The surface this nanobody covers is mostly loops, with a few helix and strand residues among them, and it mixes acidic side chains with aromatic rings. It belongs to a Pseudoalteromonas protein, the solute-binding protein family 3/N-terminal domain-containing protein.

Target sequence: MHTLYAVSAIVLLMMQLWSSSSWGTPAPLRICFERWWPYSYVDESMQAKGIEVDLIRYALSHSGTDVIFTELPYKRCVEAVNQGKLDFTLHVDETDGLAMLDQSFVNWELTLAVAIKRQESFYEQAVQRSPIILIAEEYPYPDEVYSALKALNADIVTRSYYESTDAQAKSFFATLSDSRVDAIVVDRTWAAKIIHDFDLPVALLHNLHIEPQYIGYHPNNEKKALRLQHLLSSIPESVKKEIERRYQQP

Starting nanobody: QLQLVESGGGLVQPGGSLRLSCEASGFTANVGAMAWYRQAPGKQRELVAFINPGGYTNYADSVKGRFTISRDNAKNTVYLQMNSLRPEDTAIYYCAKLRLHFNPAYPTYWGKGTPVTVSS

Predicted complex (target, then binder):
């Protein structure tokens, strides 16, 4: 009687432990991002896409850990991570008050756009005559941008403009072909997409500013962070190049 | 976690001066670009001034020449010196951290605000 009840109790405890193990695919990682084509975005089918999304999925495929992506405004991503509702957010930098993985797969890059015929001569001509350079009004550019414009002795012009439509974007770059301005300060990733999509006669010069963007987490989540960091560090360079190529081709 | 705390608001007579402070905590290095906004009763919140880490500044036309934004990077503190105050400067003043990665830049963190009243 006691031996049968004791065996039954041990078997029930073992089954409870076994049941926990047999439910035991790890809980998915919960990762937030603000839309930033081509790195991370949600398409019209509500599917998370992009270079960063594909890299993270590849890294986790070797671990048996699933991932859930959520597209939110950046401040809501950071809030959700700080509250423990989500594990990670993409696109953080040192000013955001989160802990960060040690690797960056994305740079925020600012450069000059010029007419393509002037790509090789722009800096030589700028020594001869102050270039007219267009910047966005009320945009707090990084200090390196203002220093570069000062070093060029640029005549700065400003526009209040929206870059919300393809027509507005094309009109913006038309100031180069009409010789109204010599260069425009642009986000490299955005400008490269517009130039490619519309076959514009515009070249992008070397970067004025480069700022790495990191995967952010709450410091209390260090164990998950170190694991994800290790898995990301193991991605072969050939795989990174293949994933990047998917988003370059029309 | 990141917090922005404003101080220095209050009641002042027209022509008077106030100095607002915004202390940032929860950062490991610098706070990046910072701004002051204000919201008068029944109006939308509007930009007053911004400052980059290197000290480049910009001002709304309505305050240019009267207000000065400055920062102390060692203290992670941003200041707004408000001189020659007018009744139309009456508002709640908010400190904000700006995000620079996107075009246009926009506030990602807000303080609770500090009220400023300019009246006789």
């Amino acid at each position: 009687m006691h031996t049968l009840y004791a065996v039954s109790a041990i078997v029930l405890l073992m089954m409870q432990l076994w049941s926990s193990s047999s439910w035991g695919t790890p809980a998915p990682l919960r990762i937030c991002f603000e839309r930033w084509w081509p790195y991370s975005y949600v398409d019209e089918s509500m599917q998370a896409k992009g270079i960063e999304v594909d890299l993270i999925r590849y890294a986790l495929s070797h671990s048996g850990t699933d991932v859930i992506f959520t597209e939110l405004p950046y401040k809501r991503c950071v809030e959700a991570v700080n509250q423990g509702k989500l594990d990670f957010t993409l696109h953080v930098d040192e000013t955001d008050g989160l802990a960060m993985l040690d690797q960056s797969f994305v740079n925020w890059e600012l450069t000059l756009a010029v007419a393509i015929k002037r790509q090789e001569s722009f800096y030589e001509q700028a020594v001869q005559r102050s270039p007219i350079i267009l910047i966005a009004e009320e945009y707090p550019y990084p200090d390196e941008v203002y220093s570069a414009l000062k070093a060029l002795n640029a005549d700065i012009v400003t526009r209040s403009y929206y870059e919300s439509t393809d027509a507005q974007a094309k009109s913006f770059f038309a100031t180069l072909s009409d010789s109204r301005v010599d260069a425009i300060v642009v986000d490299r990733t955005w400008a490269a997409k517009i130039i490619h999509d519309f076959d514009l006669p515009v070249a992008l010069l070397h970067n004025l500013h480069i700022e790495p963007q990191y995967i952010g987490y709450h410091p209390n989540n260090e164990k998950k962070a170190l694991r994800l960091q290790h898995l990301l560090s193991s991605i072969p360079e050939s795989v990174k190049k293949e994933i990047e190529r998917r988003y370059q081709q029309p | 976690q990141l917090q922005l705390v404003e101080s220095g608001g209050g009641l002042v007579q027209p022509g008077g001066s106030l100095r607002l402070s915004c202390e940032a905590s929860g950062f490991t290095a610098n706070v990046g670009a910072m701004a002051w906004y204000r919201q008068a009763p029944g109006k939308q919140r509007e930009l007053v001034a911004f400052i980059n880490p290197g000290g480049y500044t910009n001002y709304a036309d309505s305050v240019k020449g009267r207000f000065t934004i400055s920062r102390d990077n060692a203290k992670n503190t941003v200041y707004l010196q408000m001189n020659s105050l007018r009744p139309e400067d009456t508002a709640i003043y908010y400190c904000a951290k700006l995000r620079l990665h996107f075009n246009p830049a926009y506030p990602t963190y807000w303080g609770k605000g500090t009220p400023v009243t300019v009246s006789s």

All structures here are computed, and each outcome reflects a model's rating of the interface rather than a measurement. Residues are numbered sequentially along each chain, without an antibody numbering scheme. Each design is made from, and compared with, the best one so far, called the parent sequence.

## Design 1: Isoleucine in CDR2

Problem: The binder's N52 hydrogen bonds to the backbone of target Y141. What follows from N to I at position 52?

Solution: Predicted affinity falls, and the parent sequence stays. The model cannot place this variant reliably, but a likely cause is that isoleucine's side chain cannot hydrogen bond.

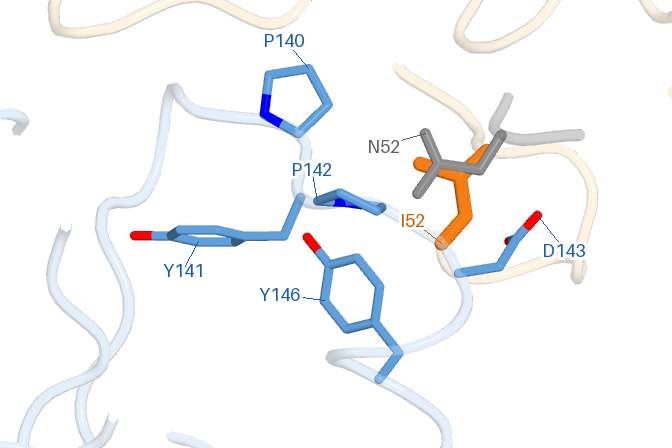
N to I at position 52, with the old side chain gray, the new one orange, and target residues including Y141 and D143 blue. Each close-up shows one of several predicted models, with close polar atoms joined by dashes; some don't hold up in repeat predictions, and the text doesn't count them.

## Design 2: Valine in CDR3

Problem: The binder's F102 rests against target E34 and W36. How does F to V at position 102 fare?

Solution: It is predicted to bind worse and is dropped. No dependable structure emerges. Valine branches close to the backbone, which may suit this part of the loop poorly.

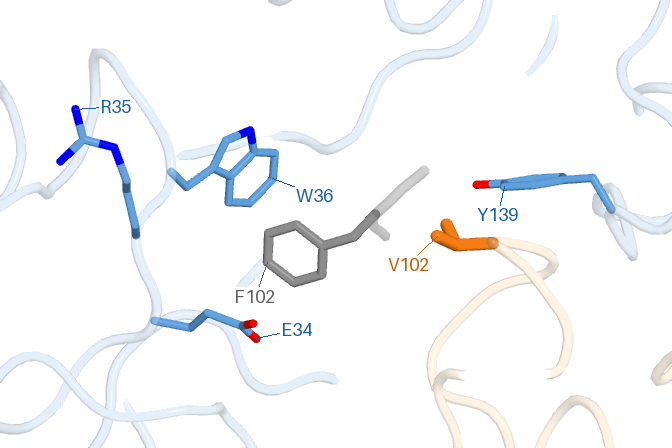
F to V at position 102, overlaid on the parent's pose near target E34 and W36.

## Design 3: An added methyl group

Problem: The backbone of binder G54 hydrogen bonds to target D143. What does G to A at position 54 do?

Solution: The edit is predicted to destabilize the complex and is set aside. Its geometry is uncertain, though glycine may allow a turn or a close approach to D143 that alanine hinders.

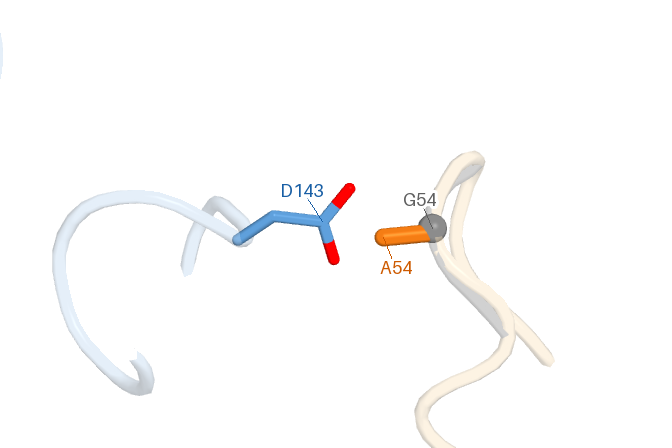
G to A at position 54, overlaid on the parent's pose beside target D143.

## Design 4: Edits in two loops

Problem: This design combines P to Y at position 53, L to H at position 100 and T to D at position 108. Binder L100 sits against target W108 and P140, and its backbone hydrogen bonds to Y139. Binder P53 only grazes target D143, as T108 does target Y74 and K75. What is the joint effect?

Solution: A predicted loss, so none is kept. The binding mode is unresolved. Polar histidine may fit leucine's hydrophobic surroundings badly, but any of the edits could be responsible.

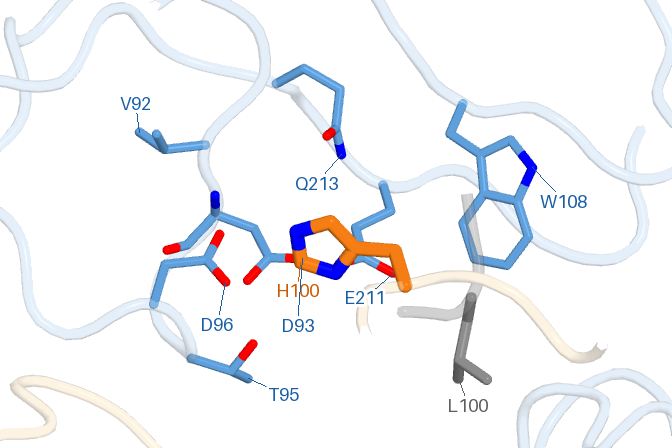
L to H at position 100, overlaid on the parent's pose near target D93 and W108.

## Design 5: Glutamate at 108

Problem: Binder T108 lies just within reach of target Y74 and K75. What about T to E at position 108 alone?

Solution: This is expected to be a weaker binder, and the parent sequence stands. There is no trustworthy structure to inspect, but repulsion from nearby target D96 may outweigh any attraction to K75.

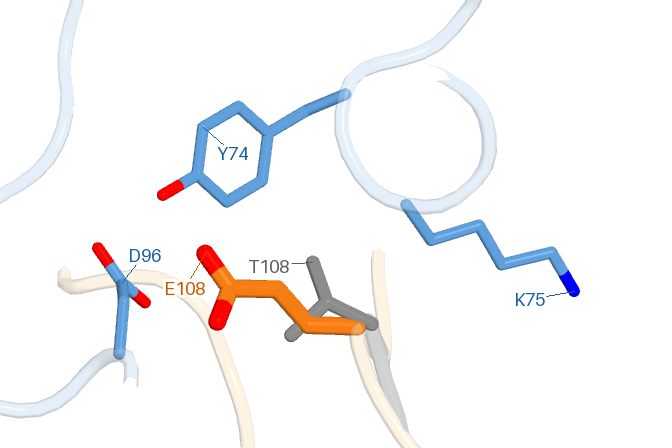
T to E at position 108, overlaid on the parent's pose near target Y74, K75 and D96.

## Design 6: Larger residues in CDR2

Problem: Binder N52 bonds to the target's Y141 backbone, while binder G55 has no consistent partner. What comes of N to Y at position 52 with G to L at position 55?

Solution: Predicted affinity falls, and both edits are discarded. The model settles on no clear arrangement. Either larger side chain could distort the CDR2 turn.

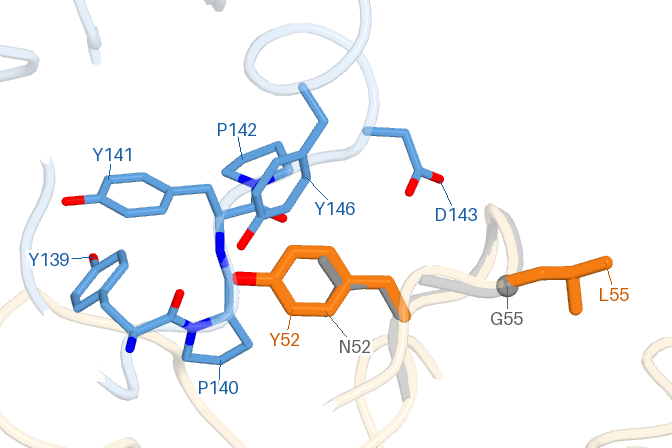
N to Y at position 52 and G to L at position 55, overlaid on the parent's pose near target Y141 and D143.

## Design 7: Proline in CDR3

Problem: Binder N103 leans on target Y139. How does N to P at position 103 change things?

Solution: It brings a large predicted gain and becomes the parent sequence. P103 keeps the Y139 contact, touches target Y161 and forms a backbone hydrogen bond with it, although binder N30 loses its bond to target E94. Proline restricts the backbone, so it may hold CDR3 in a shape that suits these tyrosines.

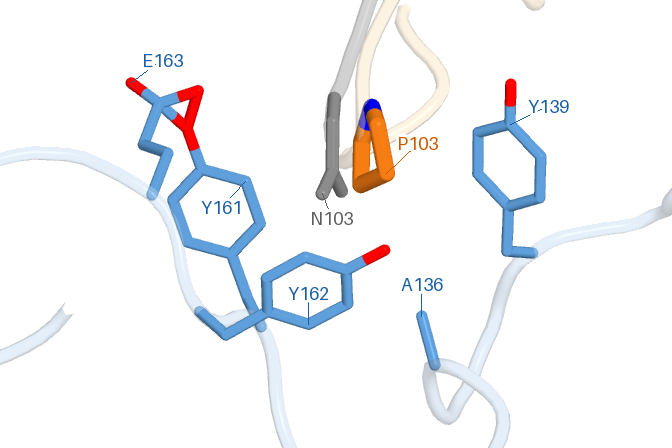
N to P at position 103, with target Y139, Y161 and Y162.

## Design 8: Threonine in CDR2

Problem: In the new parent sequence, N52 hydrogen bonds to target D143 as well as the Y141 backbone. What does N to T at position 52 do?

Solution: Predicted affinity rises, and the edit is carried forward. T52 keeps the bond to D143 and gives up the one to Y141. Elsewhere, binder F102 gains contact with target W190, while P103 stops packing against target Y161. Set beside isoleucine and tyrosine, threonine suggests that this position prefers a small hydrogen bond donor.

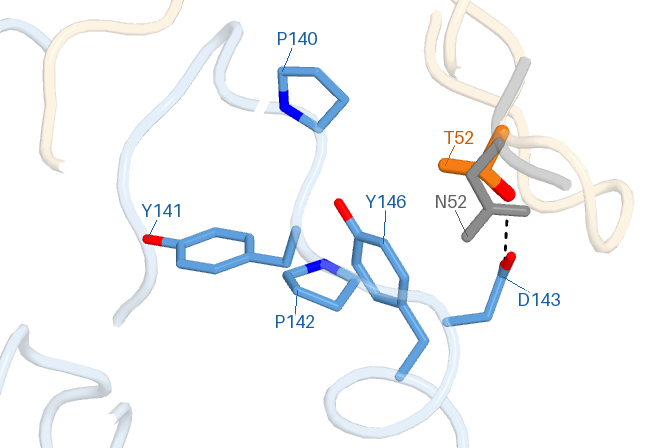
N to T at position 52, with target P140, Y141 and D143.

## Design 9: Two nonpolar replacements

Problem: Binder H101 now lies against target W36, and T108 brushes target K75. What results from H to I at position 101 with T to A at position 108?

Solution: The pair is predicted to bind worse and is not kept. I101 contacts target W36 and Q213, and A108 meets target Y74. These contacts do not explain the loss.

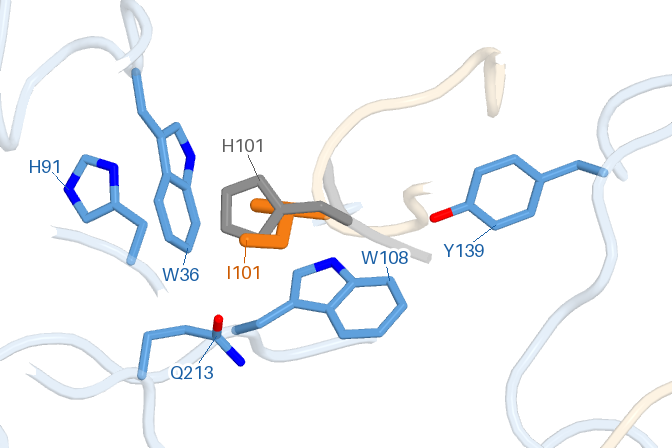
H to I at position 101, with target W36, H91 and Q213.

## Design 10: Three edits along CDR3

Problem: Binder L98 contacts target P140, F102 now meets target D187 and W190, and P103 meets target Y139 and Y162. What happens with L to F at position 98, F to L at position 102 and P to E at position 103?

Solution: Predicted affinity falls sharply, leaving the parent sequence in place. The new contacts cannot be assigned with confidence. Removing the proline is a plausible cause given design 7, but its share is not isolated.

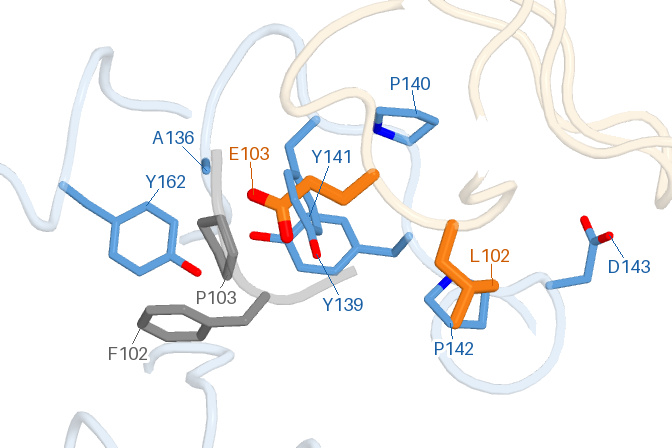
F to L at position 102 and P to E at position 103, overlaid on the parent's pose near target Y139 and Y162.

## Design 11: Moving a positive charge

Problem: The edits are Y to F at position 56, K to Q at position 97 and Y to R at position 106. Binder Y56 touches target Y146, and K97 forms salt bridges with target D93 and D96. K97 also touches and hydrogen bonds to target T95, as binder Y106 does to target E34. How does the exchange turn out?

Solution: This is expected to be a much weaker binder and is dropped. The nanobody shifts: F56 meets target I135, Y146 and I156, and R106 forms a salt bridge with E34, but Q97 holds nothing steadily. Binder H101 and F102 lose their packing on target W36, D187 and W190. Lysine's grip on the aspartates may be hard to replace, though the other edits could contribute.

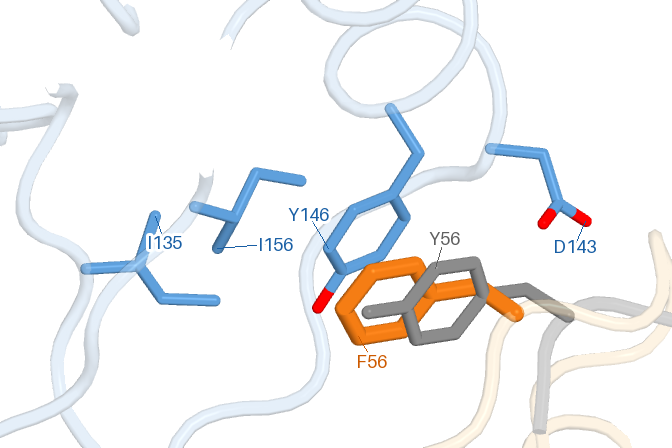
Y to F at position 56, with target I135, Y146 and I156.

## Design 12: Two hydroxyl groups

Problem: Binder R99 lies along target Y74 and hydrogen bonds to the H91 backbone, while P103 touches target Y139 and Y162. What do R to S at position 99 and P to T at position 103 do together?

Solution: Predicted affinity is essentially unchanged, so the parent sequence stays. S99 still touches Y74 and hydrogen bonds to target D96. T103 bonds to target E34 and, through its backbone, Y139. Binder K97 and L100 gain contacts while H101 and F102 lose some, so the changes may cancel.

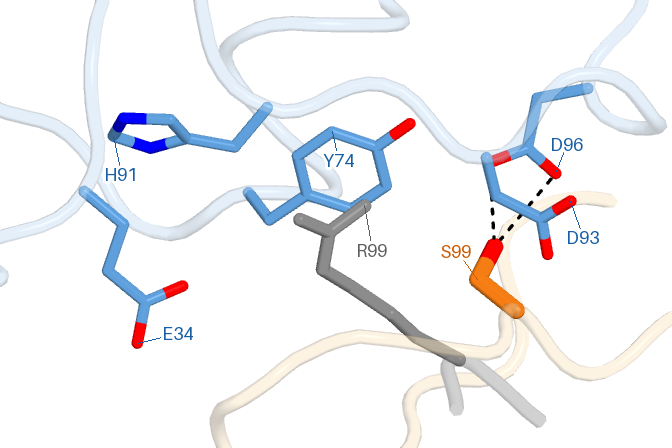
R to S at position 99, with target Y74, H91 and D96.

## Design 13: Redistributing rings

Problem: Binder F50 covers target E138, Y139 and P140, L100 contacts target W108 and P140, and Y106 touches and bonds to target E34. How do F to R at position 50, L to F at position 100 and Y to H at position 106 fare?

Solution: Together they are predicted to destabilize the complex, and none is retained. R50 adds hydrogen bonds to the target backbone at E137 and Y139, F100 trades target W108 for P142, and H106 still bonds to E34. The nanobody shifts, however, and its L47, H101 and F102 lose target E138, W36 and D187, respectively. The new contacts may not repay that displacement.

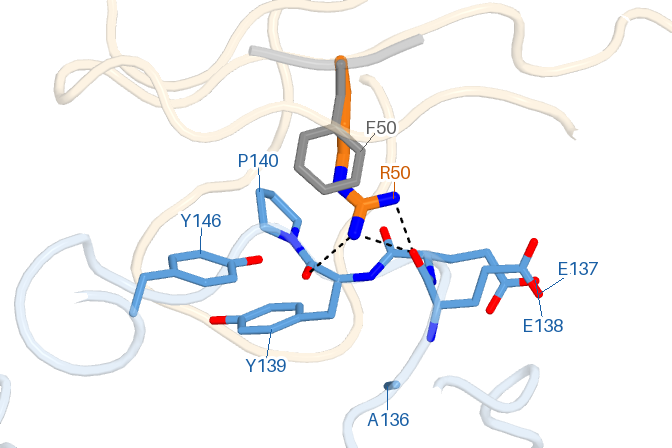
F to R at position 50, with target E137, E138, Y139 and P140.

## Design 14: Smaller residues in CDR3

Problem: Binder R99 contacts target Y74 and the H91 backbone, and F102 rests on target D187 and W190. What follows from R to S at position 99 with F to G at position 102?

Solution: The design is predicted to bind better and becomes the parent sequence. S99 hydrogen bonds to target D93, while G102 only skims target Y139. Binder L100 leaves target P140 for D93 and P142, and binder H101 and A105 lose packing contacts. Glycine may let the loop settle differently beside the proline, but neither edit is tested alone.

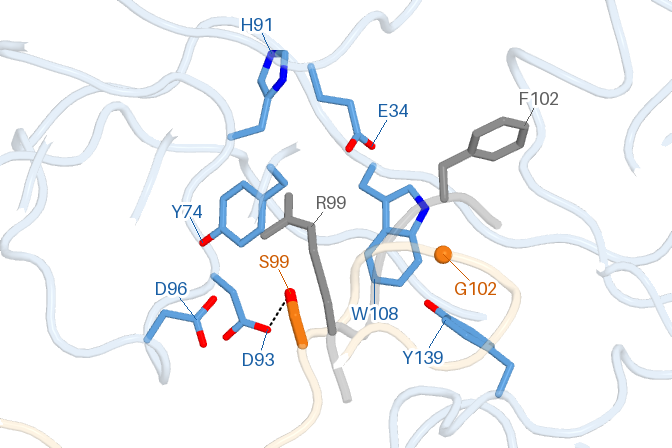
R to S at position 99 and F to G at position 102, with target Y74, D93 and Y139.

## Design 15: Arginine, leucine and alanine

Problem: Binder S99 bonds to target D93, and P104 touches target Y162. Binder T108 now sits against target Y74 and D96, hydrogen bonding to the latter. What is the effect of S to R at position 99, P to L at position 104 and T to A at position 108?

Solution: The set is predicted to stabilize the complex and is kept. R99 regains Y74 and the H91 backbone on the target and forms salt bridges with E34 and D93. L104 and A108 make only glancing contact. Binder T28 gains a backbone hydrogen bond to target T95, while K97 loses its packing there and L100 its backbone bond to D93. Arginine's match to the acidic patch is a plausible reason, although the credit cannot be divided.

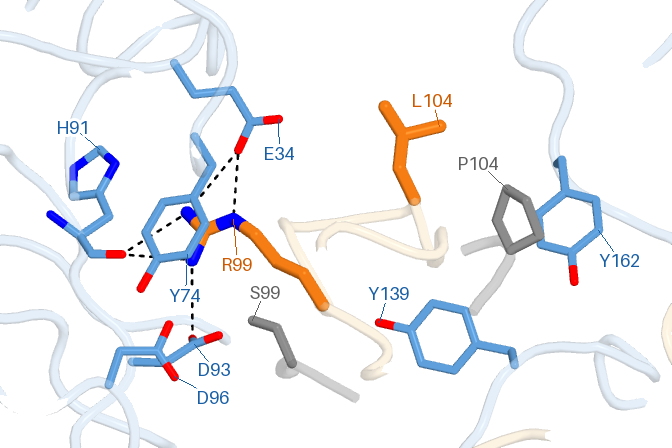
S to R at position 99 and P to L at position 104, with target E34, D93 and Y162.

## What this target wants

Design 15 is the best overall and is predicted to bind far better than the start. It carries N to T at position 52, F to G at position 102, N to P at position 103, P to L at position 104 and T to A at position 108.

Final nanobody: QLQLVESGGGLVQPGGSLRLSCEASGFTANVGAMAWYRQAPGKQRELVAFITPGGYTNYADSVKGRFTISRDNAKNTVYLQMNSLRPEDTAIYYCAKLRLHGPLAYPAYWGKGTPVTVSS

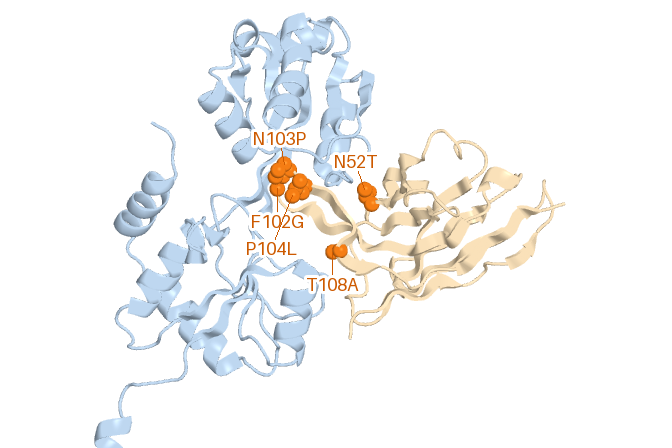
The final complex, with the target pale blue, the binder pale orange, and side chains that differ from the start as orange spheres.

The predictions favor a CDR3 that matches both the acidic and the aromatic parts of this surface. In the best design, positive K97 and R99 pair with the target's E34, D93 and D96 patch, and binder Y106 hydrogen bonds to E34. Hydrophobic F50, L98 and L100 gather around target P140, while binder H101 lies against target W36. Support for these residues comes from modelled contacts and combined edits, and position 99 also accommodates serine.

Single edits give the clearest preferences: proline at 103, a small hydrogen bond donor such as threonine at 52, and glycine at 54, the last two facing target D143. The best design also has glycine at 102, whose backbone bonds to target W108 and Y139 as P103 rests on target D187 and W190.

The predictions argue against isoleucine at binder position 52, alanine at 54, valine at 102 and an acid at 108. With less certainty, they also discourage adding bulk to the CDR2 turn, removing the charge at 97 or putting a ring at 100.